# A helical minibinder against a Bacillales GNAT acetyltransferase

A tyrosine on a β-strand marked the site, with glycines and aliphatic side chains around it and acidic residues farther out. It belonged to the target, an acetyltransferase (GNAT) domain-containing protein from Bacillales.

Target sequence: MKEIHGKKVMLKEATEKDIHETKVTKAEYHREWSDEGILPEVPSALIIEADQQLIGYVGAYWIDKNTNWLETGIVIYDSDYWNGGYGSEAYKLWIDYLFEATTLHRVGMSTWSGNDRMIKVAQKLGMKEEARIRRAREVDNRYYDAVKMGILREEWDGGS

Starting binder, 83 residues: GDSRYERFLIALLLLLRLLRKEGFSPEEIKSFRDFFVKIVKKGYSPEEAQQLLAKFMRSQKNRNPKRKRAVIRAIYDIFFFLR

The two are predicted to dock like this:
Amino acid sequence: MKEIHGKKVMLKEATEKDIHETKVTKAEYHREWSDEGILPEVPSALIIEADQQLIGYVGAYWIDKNTNWLETGIVIYDSDYWNGGYGSEAYKLWIDYLFEATTLHRVGMSTWSGNDRMIKVAQKLGMKEEARIRRAREVDNRYYDAVKMGILREEWDGGS
Amino acid sequence: GDSRYERFLIALLLLLRLLRKEGFSPEEIKSFRDFFVKIVKKGYSPEEAQQLLAKFMRSQKNRNPKRKRAVIRAIYDIFFFLR
Repeated sequence: MKEIHGKKVMLKEATEKDIHETKVTKAEYHREWSDEGILPEVPSALIIEADQQLIGYVGAYWIDKNTNWLETGIVIYDSDYWNGGYGSEAYKLWIDYLFEATTLHRVGMSTWSGNDRMIKVAQKLGMKEEARIRRAREVDNRYYDAVKMGILREEWDGGS
Repeated sequence: GDSRYERFLIALLLLLRLLRKEGFSPEEIKSFRDFFVKIVKKGYSPEEAQQLLAKFMRSQKNRNPKRKRAVIRAIYDIFFFLR
């Protein structure tokens, strides 16, 4: 898979050099090696690069592959990039790619009621709240709601 | 199979780079890495996670609150992969 370029961010696969930087070996990881991705030639995660720095990642995982139920995620670790639209751009590129590279009819995501920034990004991209589980998430010794959001392929194509 | 391995390695990479950018010493960075490698091998308890966070919070009293929160969020993100 090649790089996905946006205006201020790029999505790319982790390199062998990147992985070696962690100094984690196969012997240290007791779970299976990573598979090829969520589908052949569709990775389960990509690194977000901005200003030649690795600032976060986008990811995807099956809730239930038998019904094509995929959830996605995005995390910006570098707080210098929490504002300025880097997350929104990266997440849009990821969802664009997933819909283009697959036949998925939808993508979802999970977050929590105190993560206002992520909820606003998802809403800006057209995602709708689909479930809210009261007080299912504990963050900093407080209970918040677990929130699920999602978007349908026809909503993505029609509202782009 | 467990497809979370790739995401764990990416998350760990990003944590280590964040710690370096935030001025953590090589010894501190190694301590974080060694902790996560240990719990990848055997799992972890909520008590161990709380102890790590408490130790981290105590050692980070003088750091910028926004950047301290970023490191805490990265740590929590990795814990979710290790369930």

That tyrosine, target Tyr57, met both the first and fourth helices of the binder. All structures, and every judgment of whether binding rose, fell or held, were computed rather than measured. Each variant was made from the best design so far, called the parent.

## 1. Arg7 to Ala, Ile10 to Lys, Arg17 to Gln

These helix 1 mutations made for a far worse predicted binder. In the parent, Ile10 sat among target Ala14, Ala45, Ile47 and Tyr57, Arg7 hydrogen-bonded to the backbone of target Ala60, and Arg17 paired with target Glu21. The variant could not be placed reliably, so the cost of a charge in that hydrophobic pocket remained an inference.

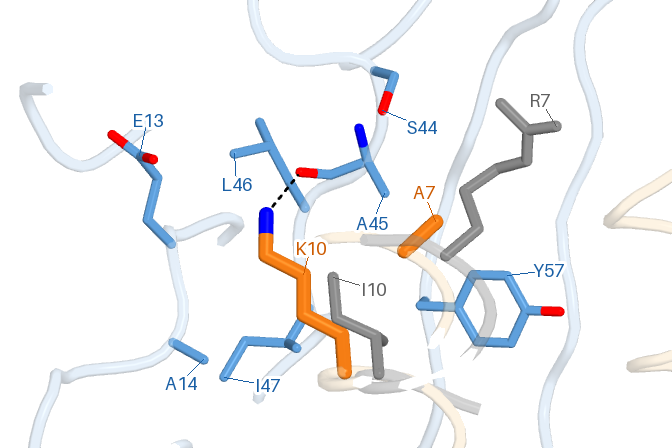
Ile10 to Lys and Arg7 to Ala, old side chains gray and new orange, with target Ala45, Ile47 and Tyr57 in blue. The close-ups each come from a single predicted structure, whose polar contacts are dashed; the discussion ignores those that don't recur across predictions.

## 2. Phe80 to Leu, Phe81 to Leu

Two leucines were modeled in helix 4, and they appeared to enhance binding. Phe81 had rested on target Tyr57 alone, whereas Leu81 also reached Gly59, Tyr61 and Gly73. Position 80 stayed peripheral. The smaller side chain at 81 probably sat better against the sheet, though neither mutation was tested alone. Both were carried forward.

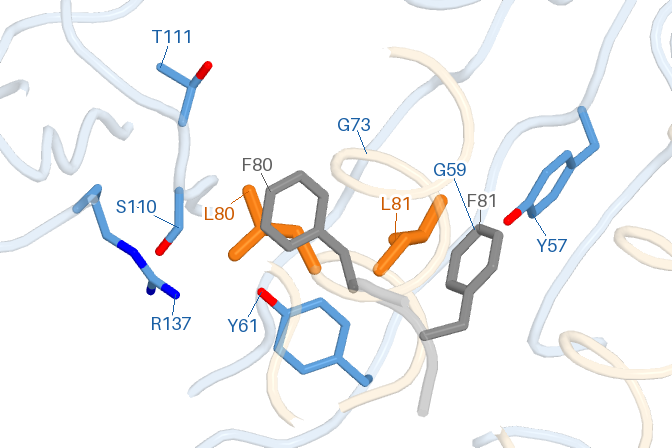
Phe81 to Leu and Phe80 to Leu near target Tyr57, Tyr61 and Arg137, with the old binder laid onto the new pose.

## 3. Leu14 to Tyr, Leu81 to Met, Arg83 to Tyr

Here the mutations kept predicted binding about steady. Tyr14 in helix 1 added hydrogen bonds to the target backbone at Ile55 and Tyr77, but Met81 only grazed target Tyr57. The pose shifted, and the binder's last residue moved from target Tyr61 to Trp33. Gains and losses may have canceled, and the parent was retained.

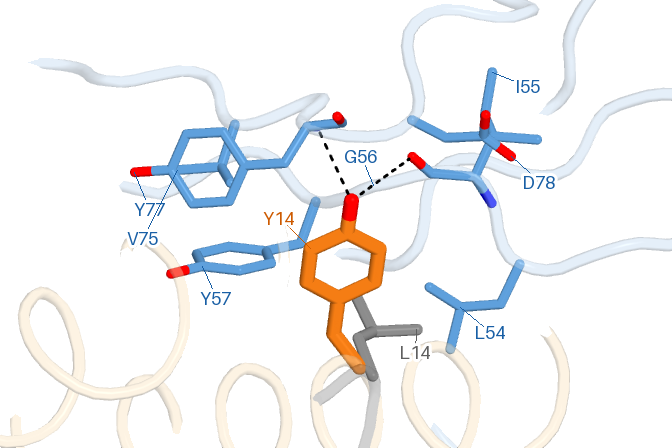
Leu14 to Tyr beside target Ile55, Tyr57 and Tyr77.

## 4. Ala11 to Arg, Leu14 to Met, Lys41 to Glu

This set gave a much poorer binder in the calculation. Ala11 had fitted against target Tyr57, which Arg11 scarcely reached in a shifted pose, suggesting too little room for a long side chain. Met14 kept similar neighbors. In helix 2, Glu41 gave up the lysine's contacts with target Ala27, Glu28 and Tyr29, perhaps through charge repulsion.

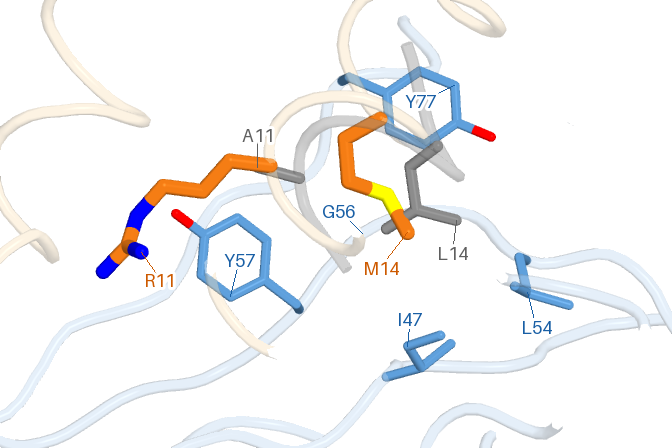
Leu14 to Met and Ala11 to Arg near target Leu54, Tyr57 and Tyr77.

## 5. Leu18 to Val, Glu47 to Thr, Gln51 to Asn

Modeled together, these shorter side chains appeared to impair binding. Val18 still touched target Tyr77, and position 51 remained marginal. The clearest local loss was the salt bridge from Glu47 in helix 3 to target Arg137, which neutral threonine could not supply.

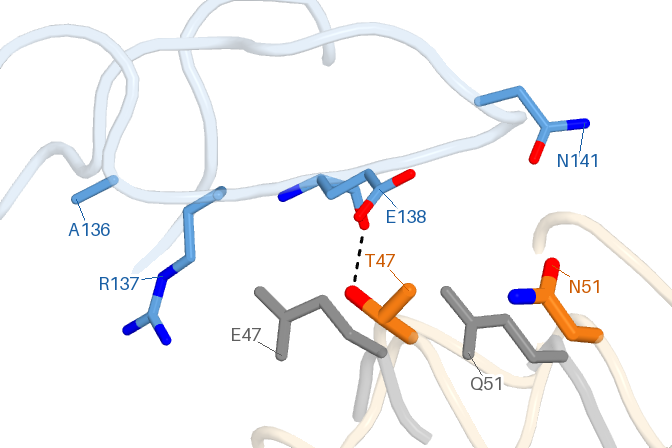
Glu47 to Thr and Gln51 to Asn near target Arg137, Glu138 and Asn141.

## 6. Tyr5 to Met, Gln51 to Lys, Leu80 to Asp

Here the mutations raised predicted binding. Two marginal positions acquired salt bridges, Lys51 with target Glu138 and Asp80 with target Arg137. Met5 kept the contact with target Tyr29 while releasing Trp33 and Asp35. Matching those adjacent opposite charges plausibly helped, and all three mutations entered the parent.

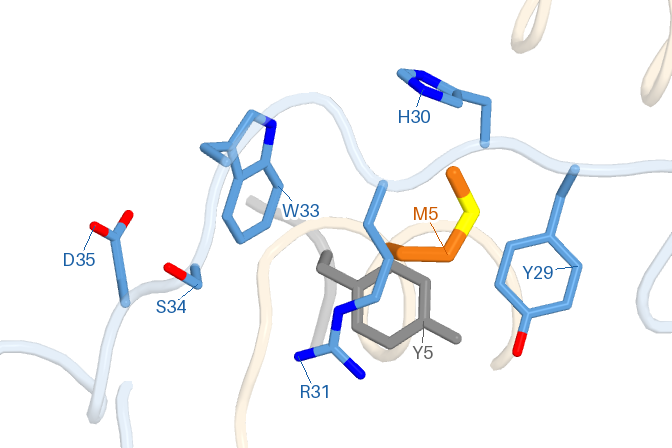
Tyr5 to Met beside target Tyr29, Trp33 and Asp35.

## 7. Ile72 to Lys, Arg73 to Phe, Asp77 to Ser

These helix 4 mutations made for a weaker predicted binder. Lys72 paired with target Asp140, and Phe73 lay against target Trp82 and Trp112, both apparently reasonable contacts. Ser77, however, lost the aspartate's hydrogen bond to target Asn115 and most of its contact with Val75, which may have outweighed them.

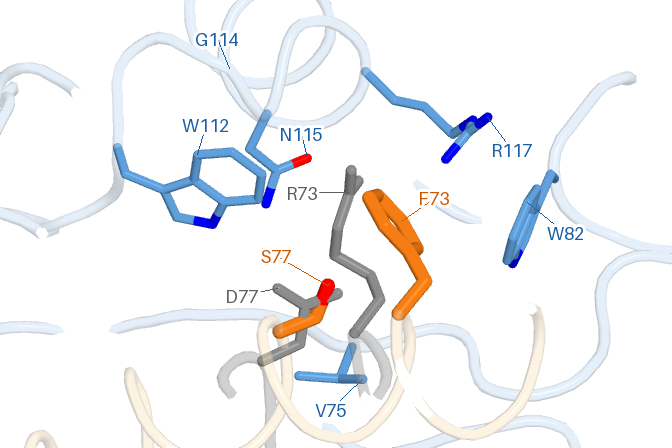
Arg73 to Phe and Asp77 to Ser near target Val75, Trp82, Trp112 and Asn115.

## 8. Leu14 to Phe, Arg17 to Val, Leu81 to Ile

In the model, this combination appeared to impair binding severely. Phe14 kept the leucine's neighbors and added target Ile47. Val17 forfeited the salt bridge to target Glu21, and Ile81 no longer reached target Val75. Both are β-branched and may also have suited their helices less well.

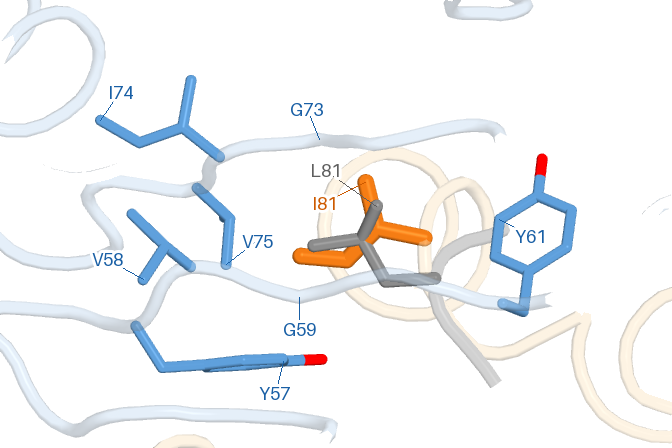
Leu81 to Ile near target Tyr57, Gly73, Ile74 and Val75.

## 9. Gln50 to Met, Arg83 to Pro

Here the pair lowered computed binding. Gln50 in helix 3 had hydrogen-bonded to target Arg137, while methionine found no lasting partner. Pro83 stayed on target Tyr61, but binder Asp77 lost its bond to target Asn115. The missing polar contacts offered a likely explanation.

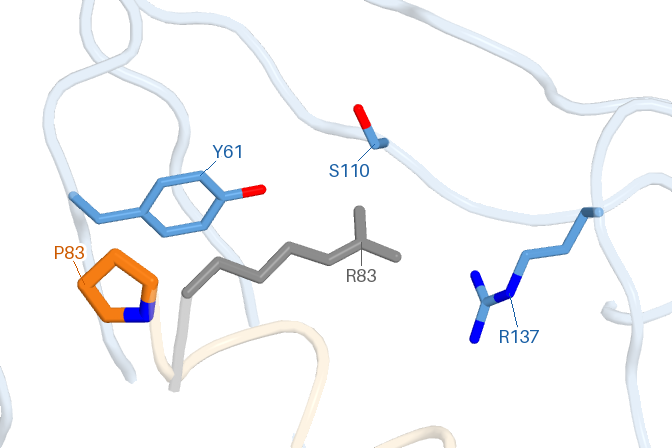
Arg83 to Pro near target Tyr61, Ser110 and Arg137.

## 10. Arg4 to Tyr, Arg17 to Tyr, Leu81 to Pro

These mutations yielded a binder predicted to be far worse. Position 4 left target Trp33, Tyr17 could not replace the salt bridge to target Glu21, and Pro81 lost hold of the sheet as the pose shifted. Lacking a backbone amide hydrogen, proline probably disturbed the end of helix 4.

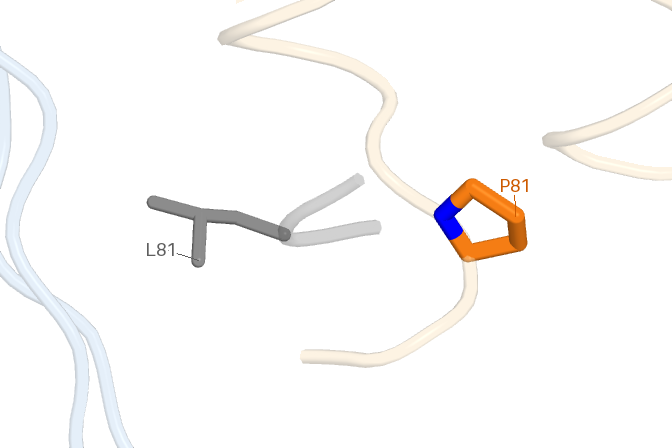
Leu81 to Pro, with the old binder laid onto the new pose and no target residue close enough to draw.

## 11. Asp77 to Leu, Leu81 to Phe

These two were modeled next and appeared to weaken binding sharply. Leu77 still met target Val75 but could not hydrogen-bond to Asn115. Phe81 stayed on the sheet, trading target Ile74 for Gly59, while binder Arg7 lost target Ser44 and Ala45. The contacts only partly explained so large a drop.

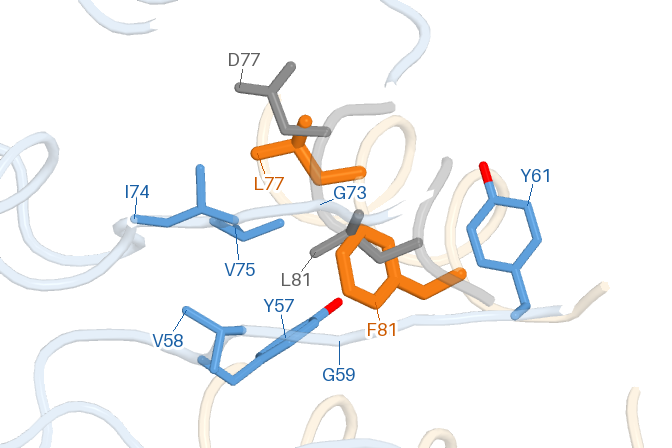
Leu81 to Phe and Asp77 to Leu near target Tyr57, Gly59, Gly73 and Val75.

## 12. Leu18 to Trp, Arg73 to Phe, Arg83 to Leu

Here the mutations reduced expected binding. Trp18 added a hydrogen bond to the backbone of target Tyr77, Phe73 stayed on target Trp112, and Leu83 merely brushed target Trp33 and Tyr61. Removing two arginines from near positive target charges thus brought no net benefit, perhaps because the pose also moved.

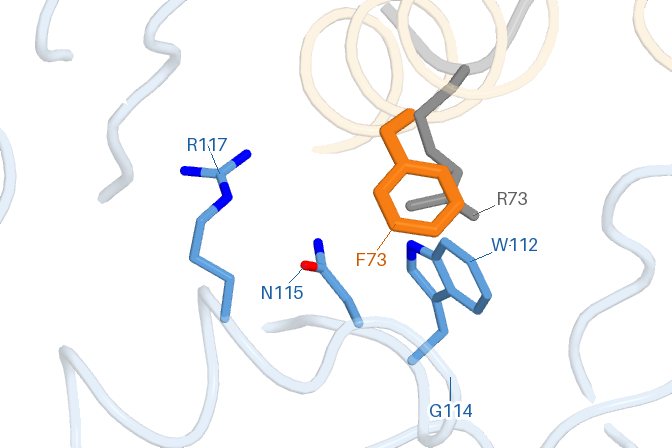
Arg73 to Phe beside target Trp112, Asn115 and Arg117.

## 13. Asp2 to Ser, Arg7 to His, Ala74 to Phe

This trio made for a better predicted binder. Ala74 had lacked a consistent partner, whereas Phe74 reached target Val75 and Tyr77. His7 kept target Ser44 and Ala45 and added a hydrogen bond to Tyr57. Ser2 exchanged contacts around target Ser44 for a hydrogen bond to Arg31. Extra hydrophobic burial and the new polar bonds could each have contributed, and all three mutations were carried forward.

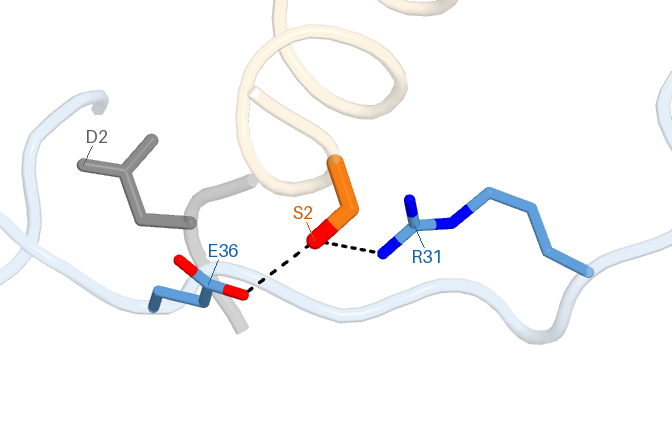
Asp2 to Ser near target Arg31 and Glu36, with the old binder laid onto the new pose.

## 14. Leu9 to Arg, Ile10 to Val, Leu18 to Thr

When modeled, these helix 1 mutations appeared to impair binding greatly. Leu9 had nestled among target Ile19, Val24, Tyr29 and Trp33, and arginine lost Val24 and Trp33. Val10 fell short of target Ala14, and Thr18 hardly met target Tyr77. Together they probably thinned the helix's hydrophobic face.

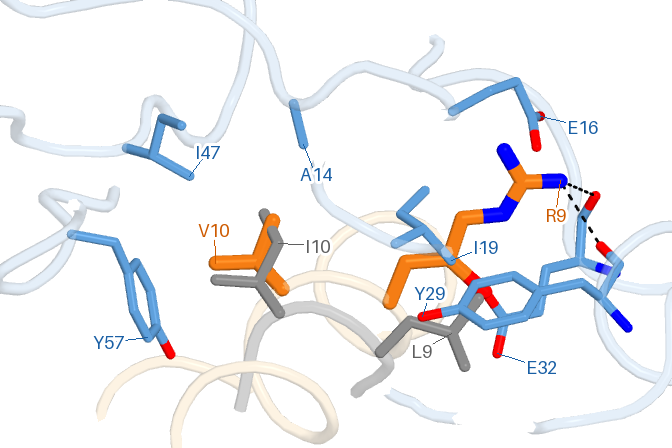
Leu9 to Arg and Ile10 to Val near target Ala14, Ile19, Tyr29 and Ile47.

## 15. Leu9 to Phe, Leu12 to Lys, Arg58 to Asn

Here predicted binding fell steeply. Phe9 lost target Trp33, Lys12 loosened the contact with target Thr22, and Asn58 in helix 3 gave up a salt bridge to target Asp140. Binder Arg33 also lost its hydrogen bonds to the target backbone, so the damage may have been cumulative.

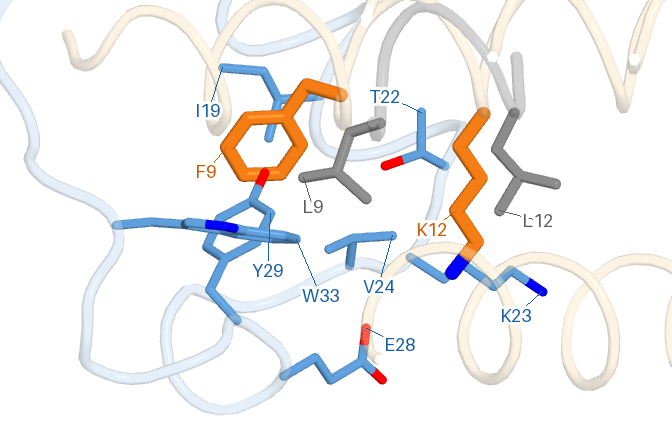
Leu9 to Phe and Leu12 to Lys near target Ile19, Thr22, Val24 and Trp33.

## 16. Met5 to Trp, Leu14 to Asn, Asp80 to Tyr

These mutations made for an essentially unchanged binder in the prediction. Trp5 spread from target Tyr29 onto Val24, Thr25 and Lys26, possibly offsetting Asn14's loss of target Leu54 and Tyr77. Tyr80 held target Arg137 through a hydrogen bond and packing instead of a salt bridge. The parent was retained.

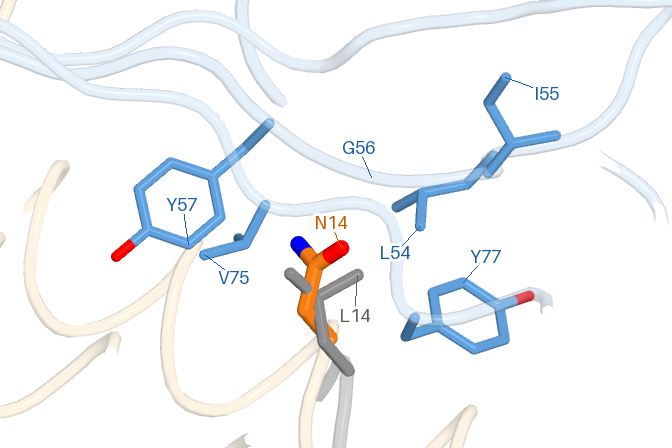
Leu14 to Asn near target Leu54, Gly56, Tyr57 and Tyr77.

## The final design and what the predictions favored

Variant 13 was the best overall, predicted to bind far better than the start. It carried Ser2, Met5, His7, Lys51, Phe74, Asp80 and Leu81.

Final sequence: GSSRMEHFLIALLLLLRLLRKEGFSPEEIKSFRDFFVKIVKKGYSPEEAQKLLAKFMRSQKNRNPKRKRAVIRFIYDIFDLLR

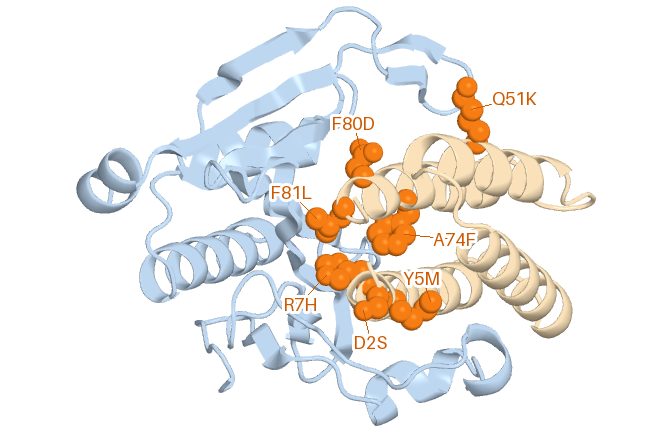
The final complex, with the target pale blue, the binder pale orange and side chains that differ from the start as orange spheres.

Because mutations always came in groups, preferences at single positions remained inferences. The predictions favored a hydrophobic face on binder helix 1, with aliphatic Leu9, Ile10 and Leu18 and a small Ala11, alongside a hydrogen-bonding His7. On helix 4 they favored an aromatic at 74 against target Val75 and Tyr77, and leucine at 81 beside target Tyr57. Binder positions 5, 14 and 80 seemed more accommodating.

Around that core, the favored designs had complementary polar partners: binder Arg17 for target Glu21, Lys51 for target Glu138, Arg58 for target Asp140, Asp77 for target Asn115, and an acid or hydrogen-bonding side chain at 80 for target Arg137. The predictions argued against charges at binder positions 9 to 12, against replacing Arg17 or Asp77, and against proline, isoleucine or phenylalanine at 81.